The target is polyhydroxyalkanoic acid synthase, from bacteria.

Target sequence: MNKPLTVTIPHQLGREEAKRRLVTGIGQARGYLETVASRIEEQWTGDRLDFHLVALAQAVSGRIDVLDDRVEMEVQLPWALGLLANKIKDRVQRQGTLMLEKKS

Starting minibinder: MSPSQRILRAIIQTLMDFGARSVEQFHKAKRAGSSPEFIGTLRYYALFLANFLKKLRELIEPGDKDFIQEVTDSIEFLEDFLRKN

Modelled complex:
Amino acid sequence: MNKPLTVTIPHQLGREEAKRRLVTGIGQARGYLETVASRIEEQWTGDRLDFHLVALAQAVSGRIDVLDDRVEMEVQLPWALGLLANKIKDRVQRQGTLMLEKKS
Amino acid sequence: MSPSQRILRAIIQTLMDFGARSVEQFHKAKRAGSSPEFIGTLRYYALFLANFLKKLRELIEPGDKDFIQEVTDSIEFLEDFLRKN
């Protein structure tokens, strides 16, 4: 079992606003990924999102927890994407930080 | 750049990286005498990624000509690899 990719994104928005922004951003990402993915599943349970994505016969799954002062994300990458784990982590960190800035 | 275009850019950049890595691993696997199935899988990734990148390229804001060209170059790299292998 490959180690999961973990990302923590601090914020100063409070849980409700952070979740609203995540719902919007995830919706935008889903819109683009639907053109290339064979399967996208997501389910919110309170402030936790569980997701499962299949593209190129590769399954990506994980979860996002929305907390009062941060977002915690855990992603299981298939072996083929494991070589890119650091780049994926950096991109998720950057996009999450921009999405959760107070001034945006 | 709009938030949605930033997300699209990040997705495309990740797929371009995957394509480049697939080609690199293809050549490494051939040199190492890896199984035909594994080598074929890596070629198949390059094929699918070229097709995905073409679809996503259509969604890039037309004014972002430098990024459109970058994605076009990546697609041509993958297609040239596929013609030769």

No experiment stands behind the structures or binding outcomes here; all are computed predictions.

## Variant 1

Let's talk about R6Q/F38S/K55I. It is predicted to hurt binding badly relative to the starting design, our template. In the template, binder Arg6 lies against target Leu98, binder Phe38 meets target Trp79, and binder Lys55 grazes target Thr35. The variant has no reliable bound structure. Losing the aromatic pairing is a plausible cause, but the three mutations cannot be separated.

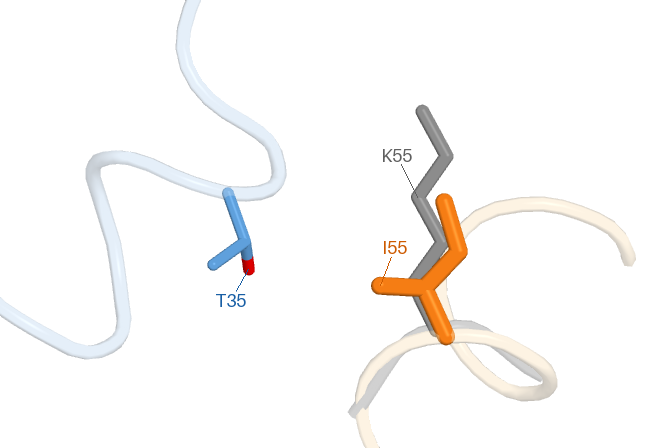
K55I near target Thr35, overlaid on the template's pose, with the old side chain gray, the new one orange and target residues blue. Throughout, dashed lines are the polar contacts of just the one model drawn; the discussion ignores those that don't recur across predictions.

## Variant 2

Introduced into the binder, L8F/A10Q/R21F gives a predicted affinity that is severely compromised. Leu8 originally touches target Tyr32, Arg21 rests on target Leu84, and Ala10 just reaches target Arg91 and Gln95. The larger side chains at 8 and 10 may crowd the interface, though their placement is uncertain.

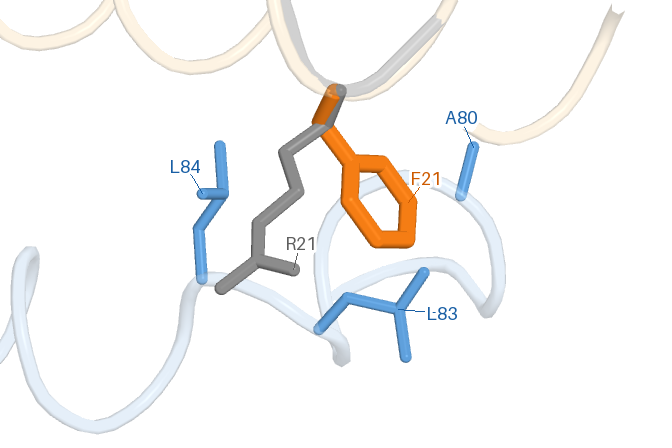
R21F overlaid on the template's pose, beside target Ala80, Leu83 and Leu84.

## Variant 3

Q5V/Q13Y is expected to impair binding greatly. Both binder glutamines are peripheral, with Gln5 brushing target Tyr32 and Gln13 brushing target Arg91. Such light contacts do not explain why no convincing complex emerges.

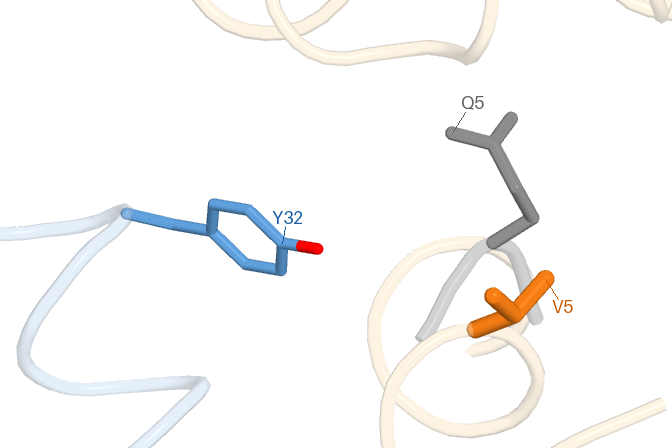
Q5V beside target Tyr32.

## Variant 4

Engineered into the template, T14I/L56P sharply loosens predicted binding. Binder Thr14 touches target Ile88 and hydrogen-bonds to target Arg91, whereas isoleucine, lacking a hydroxyl, only leans on that arginine. Binder Gln13 picks up a hydrogen bond to the arginine, but binder Asp17 loses its salt bridge to target Lys87.

Binder Pro56 still touches target Val36, as the leucine does. Proline cannot donate a backbone hydrogen bond, however, so it may destabilize the binder's second helix.

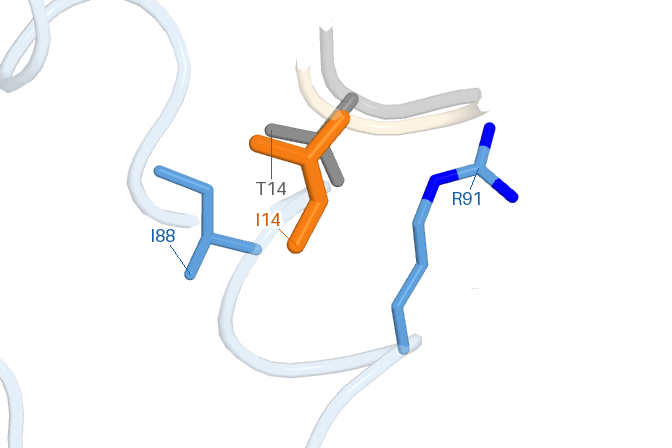
T14I with target Ile88 and Arg91.

## Variant 5

Assuming the binder acquires Y45F/L59G, the complex is expected to be far less stable. Y45F removes the hydroxyl from a tyrosine that hydrogen-bonds to target Gln58 and lies over target Ala80. L59G removes a side chain that meets target Tyr32, and glycine suits helices poorly. Either could matter, and there is no trustworthy structure to consult.

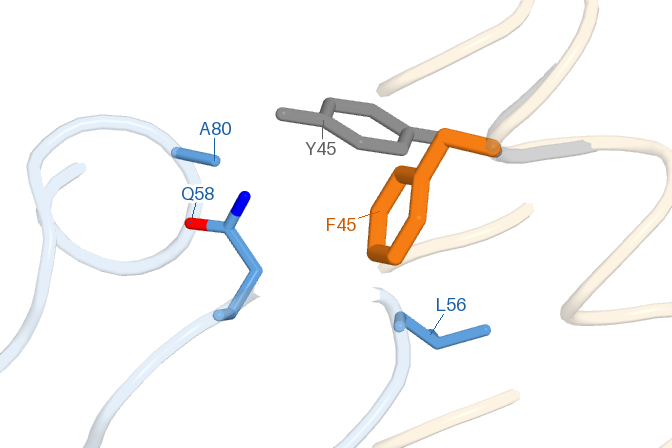
Y45F overlaid on the template's pose, with target Leu56, Gln58 and Ala80.

## Variant 6

By prediction, D17G/L59I leaves the binder holding the target much less tightly. The template's Asp17 rests on target Leu84 and forms salt bridges with target Lys87 and Arg91. Glycine offers no charge, making it the likelier culprit. The binding geometry is unresolved, though, and Ile59 could also fit target Tyr32 less well than leucine.

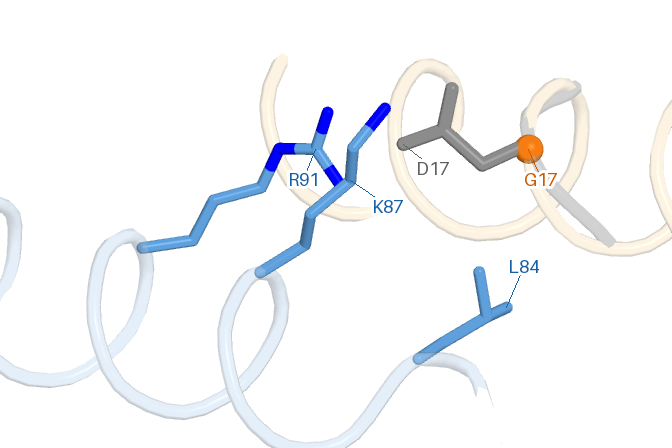
D17G overlaid on the template's pose, with target Leu84, Lys87 and Arg91.

## Variant 7

Consider R6L/Q25E. It hurts predicted binding greatly. Binder Leu6 gives up the arginine's contact with target Leu98 and only skims target Gln95, while position 25 gains a contact with target Leu83. Despite some other gains, the binder loses Ser4's hydrogen bond to target Tyr32, Ile11's contact with target Leu33 and Phe18's with target Leu56. This suggests that the first helix sits less snugly.

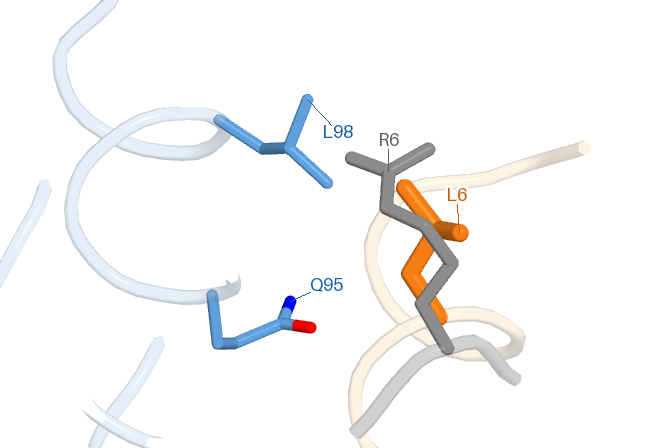
R6L with target Gln95 and Leu98.

## Variant 8

With Q5H/Y45W in the binder, computed affinity is heavily compromised. Gln5 hardly touches target Tyr32, so suspicion falls on Tyr45. Tryptophan is bulkier and may be unable to reproduce its hydrogen bond to target Gln58, but the modelled complex is too uncertain to confirm this.

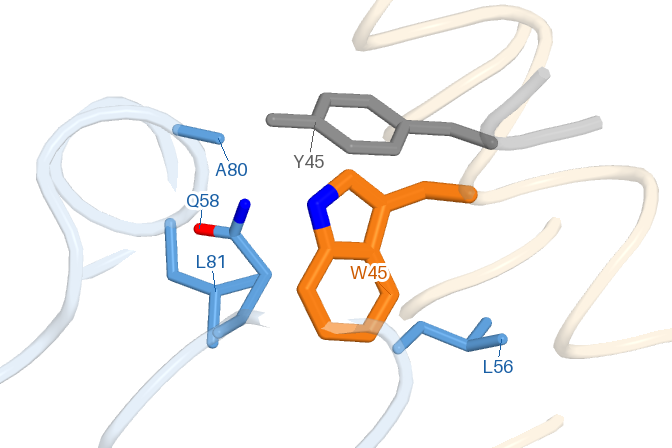
Y45W among target Leu56, Gln58, Ala80 and Leu81.

## Variant 9

L8I/T14S is predicted to impair binding severely. Both mutations look conservative, yet no dependable pose results. Isoleucine moves the branch point of the side chain facing target Tyr32. Serine keeps a hydroxyl for target Arg91 but offers less surface to target Ile88. Shape may matter at either site.

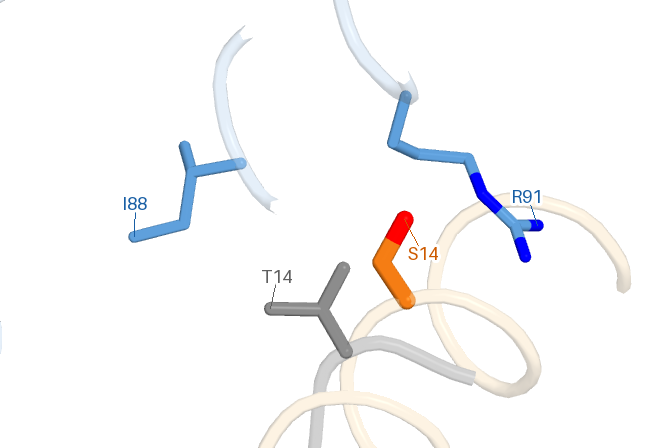
T14S with target Ile88 and Arg91.

## Variant 10

Built into the template, L8E/Q13R/F18I greatly loosens modelled binding. The new contacts cannot be assigned, but chemistry suggests three liabilities. Glu8 puts a charge where leucine meets target Tyr32, and Arg13 brings a like charge toward target Arg91. Ile18 replaces a ring that spans target Leu56, Ala80, Leu81 and Leu84.

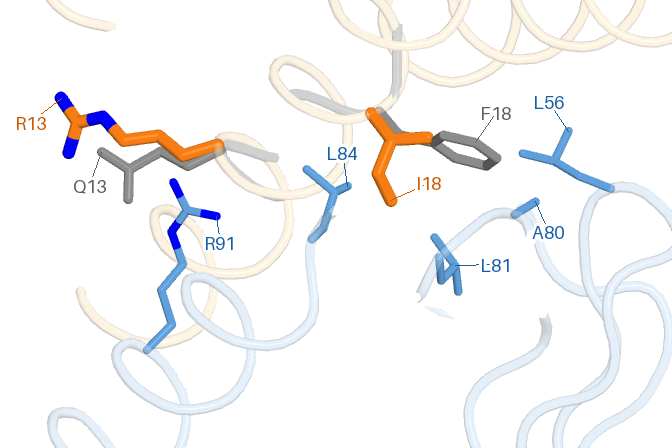
F18I and Q13R overlaid on the template's pose, with target Leu56, Ala80, Leu81, Leu84 and Arg91.

## Variant 11

If the binder acquires R6S/T14E/F52L, the predicted complex becomes much less stable. The side chains facing target Leu98 (from position 6) and target Val36 and Leu56 (from 52) both shrink. Glu14 might pair with target Arg91, but it also brings charge near the target's nonpolar Ile88. Without a credible pose, the cause stays open.

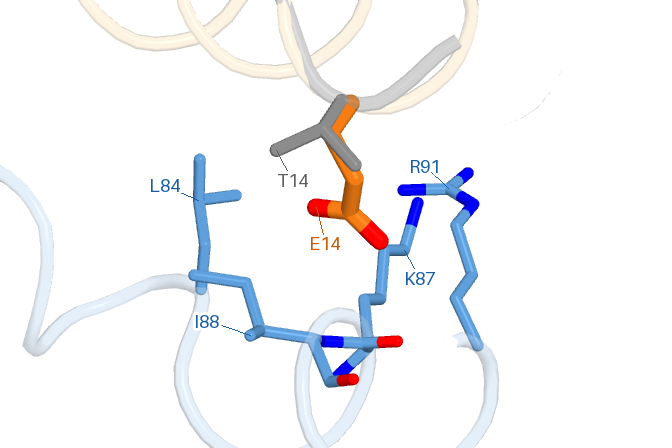
T14E overlaid on the template's pose, with target Leu84, Lys87, Ile88 and Arg91.

## Variant 12

I11W/D17Y is expected to leave the binder attached far less tightly. No clear binding mode emerges. Tryptophan may be too large for Ile11's place against target Tyr32 and Leu33, and neutral tyrosine cannot replace Asp17's salt bridges to target Lys87 and Arg91.

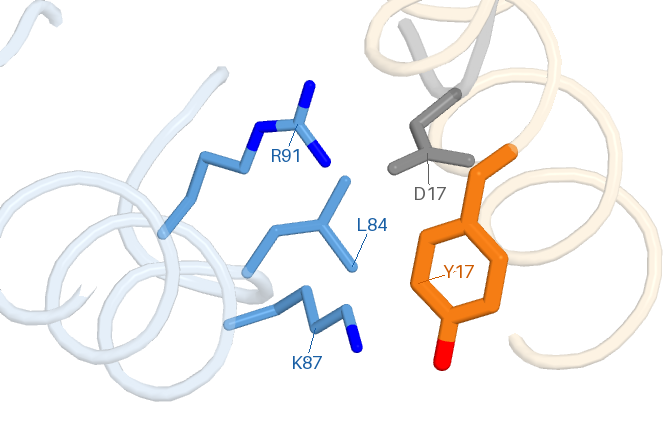
D17Y with target Leu84, Lys87 and Arg91.

## Variant 13

Let's turn to T14L/F48L. It leaves predicted binding about the same, and the starting design remains the template. Binder Leu14 touches both target Ile88 and Arg91, and binder Leu48 keeps the phenylalanine's contact with target Leu56. Threonine's hydrogen bond to target Arg91 disappears, but binder Gln13 forms one instead. The hydroxyl at 14 therefore seems dispensable in this setting.

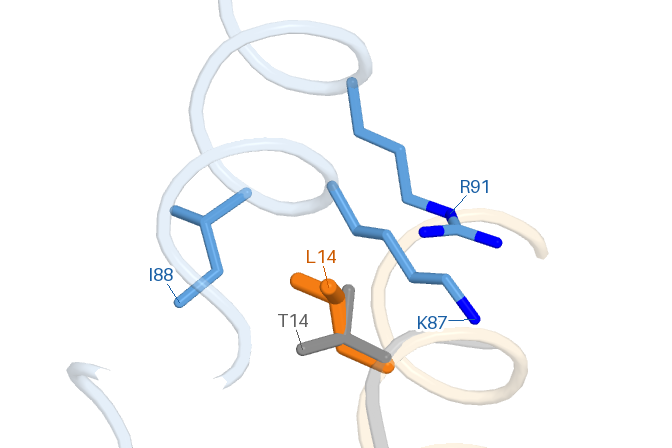
T14L with target Lys87, Ile88 and Arg91.

## Variant 14

Introduced into the binder, Q13E/F52S gives a much improved predicted affinity, and this variant becomes the template. Where glutamine only brushes target Arg91, Glu13 forms a salt bridge, joining binder Asp17 at this basic patch.

Ser52 keeps the contact with target Val36 but no longer reaches target Leu56. Its neighbours adjust: binder Phe48 gains target Val36, and binder Tyr44 meets target Leu56 as binder Leu49 leaves it. The new charge pair is the simplest explanation, although neither mutation is tested alone.

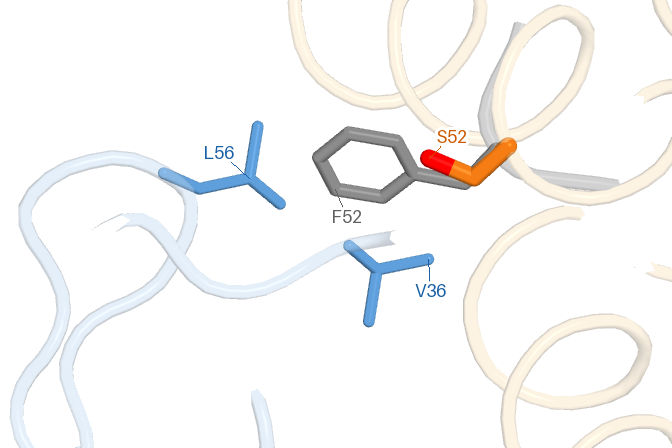
F52S with target Val36 and Leu56.

## Variant 15

L15F/F48A/L49T is predicted to improve binding, and all three mutations join the template. Binder Leu15 scarcely reaches target Val36, whereas Phe15 covers target Leu33, Val36 and Leu56. Ala48 surrenders most of Phe48's contact with the last two, and both it and Thr49 only graze target Leu56. A ring on the first helix appears to take over this hydrophobic patch from one on the second. Binder Arg21 also gains a hydrogen bond to the backbone of target Leu83.

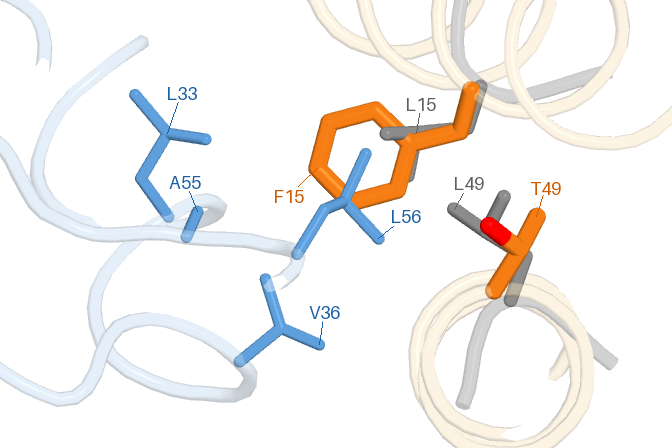
L15F and L49T with target Leu33, Val36, Ala55 and Leu56.

## Variant 16

Engineered into this template, F18L/K55S loosens predicted binding and is not kept. Leu18 retains the ring's four hydrophobic partners but loses target Gln58. Ser55 only skims target Thr35 and Val36, whereas the longer lysine rests on that valine. Binder Phe15 also loses target Leu33, so thinner packing at several sites may account for the decline.

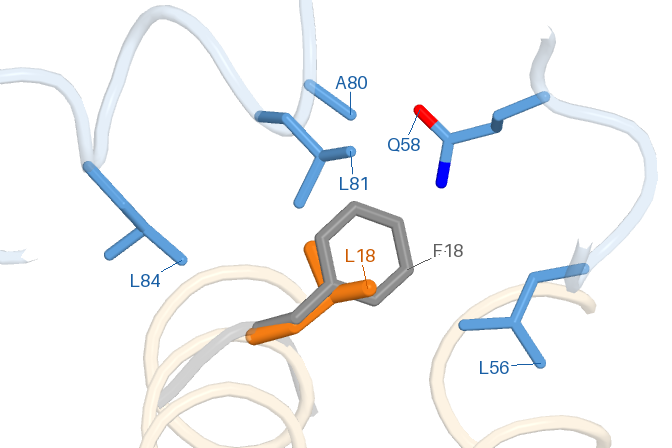
F18L among target Leu56, Gln58, Ala80, Leu81 and Leu84.

## Variant 17

Assuming the binder acquires L8Y/D17W/Y44V, the complex is predicted to be far less stable. Tyr8 still meets target Tyr32, but Val44 loses the tyrosine's contact with target Ala57. Trp17 lies across target Leu84, Lys87 and Arg91 without forming salt bridges, and binder Thr14 loses its packing against target Ile88 and its hydrogen bond to target Arg91. Bulk seems a poor substitute for charge here.

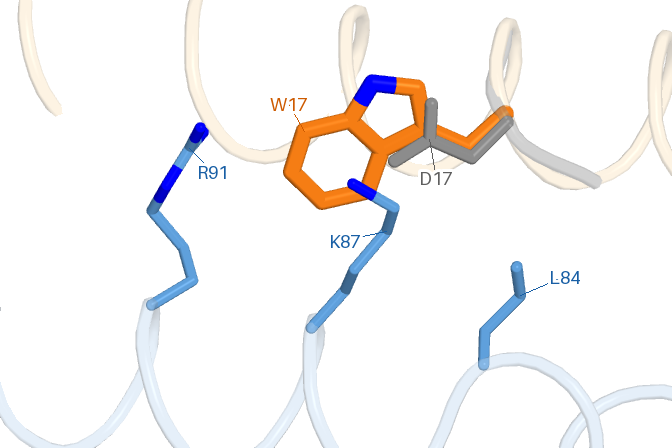
D17W with target Leu84, Lys87 and Arg91.

## What the target wants

The best design is variant 15, which carries Q13E/L15F/F48A/L49T/F52S and is predicted to bind far better than the start.

Final sequence: MSPSQRILRAIIETFMDFGARSVEQFHKAKRAGSSPEFIGTLRYYALATANSLKKLRELIEPGDKDFIQEVTDSIEFLEDFLRKN

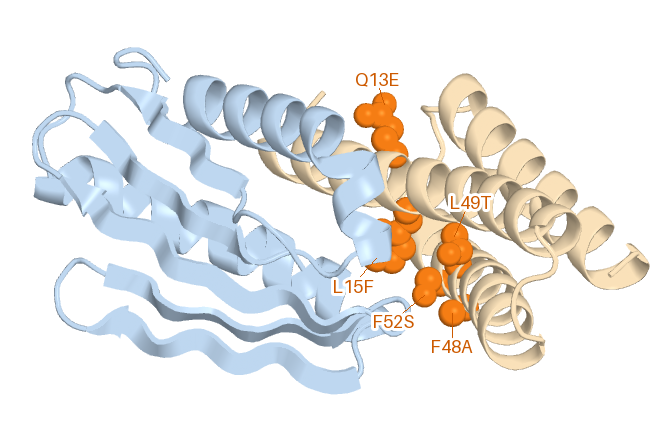
The final complex, with the target pale blue, the binder pale orange and side chains that differ from the start as orange spheres.

The predictions favor acidic residues at binder positions 13 and 17, facing target Arg91 and, for 17, Lys87 as well. They also favor phenylalanines at 15 and 18, covering the target's hydrophobic surface at Leu33, Val36, Leu56, Ala80, Leu81 and Leu84. With these in place, small residues suffice at 48, 49 and 52. Position 14 suits threonine, with leucine tolerated in one pairing.

Around this core, the best design keeps aliphatic Leu8, Ile11 and Leu59 against target Tyr32, which also hydrogen-bonds with binder Ser4. It retains Arg6 on target Leu98, Phe38 on target Trp79, and Tyr45 hydrogen-bonded to target Gln58.

Because every variant combines mutations, these assignments are inferences. With that caution, the predictions argue against removing the charge at 17, shrinking the rings at 18 or 38, replacing Arg6, Leu8 or Tyr45, and putting proline or glycine into the binding helices.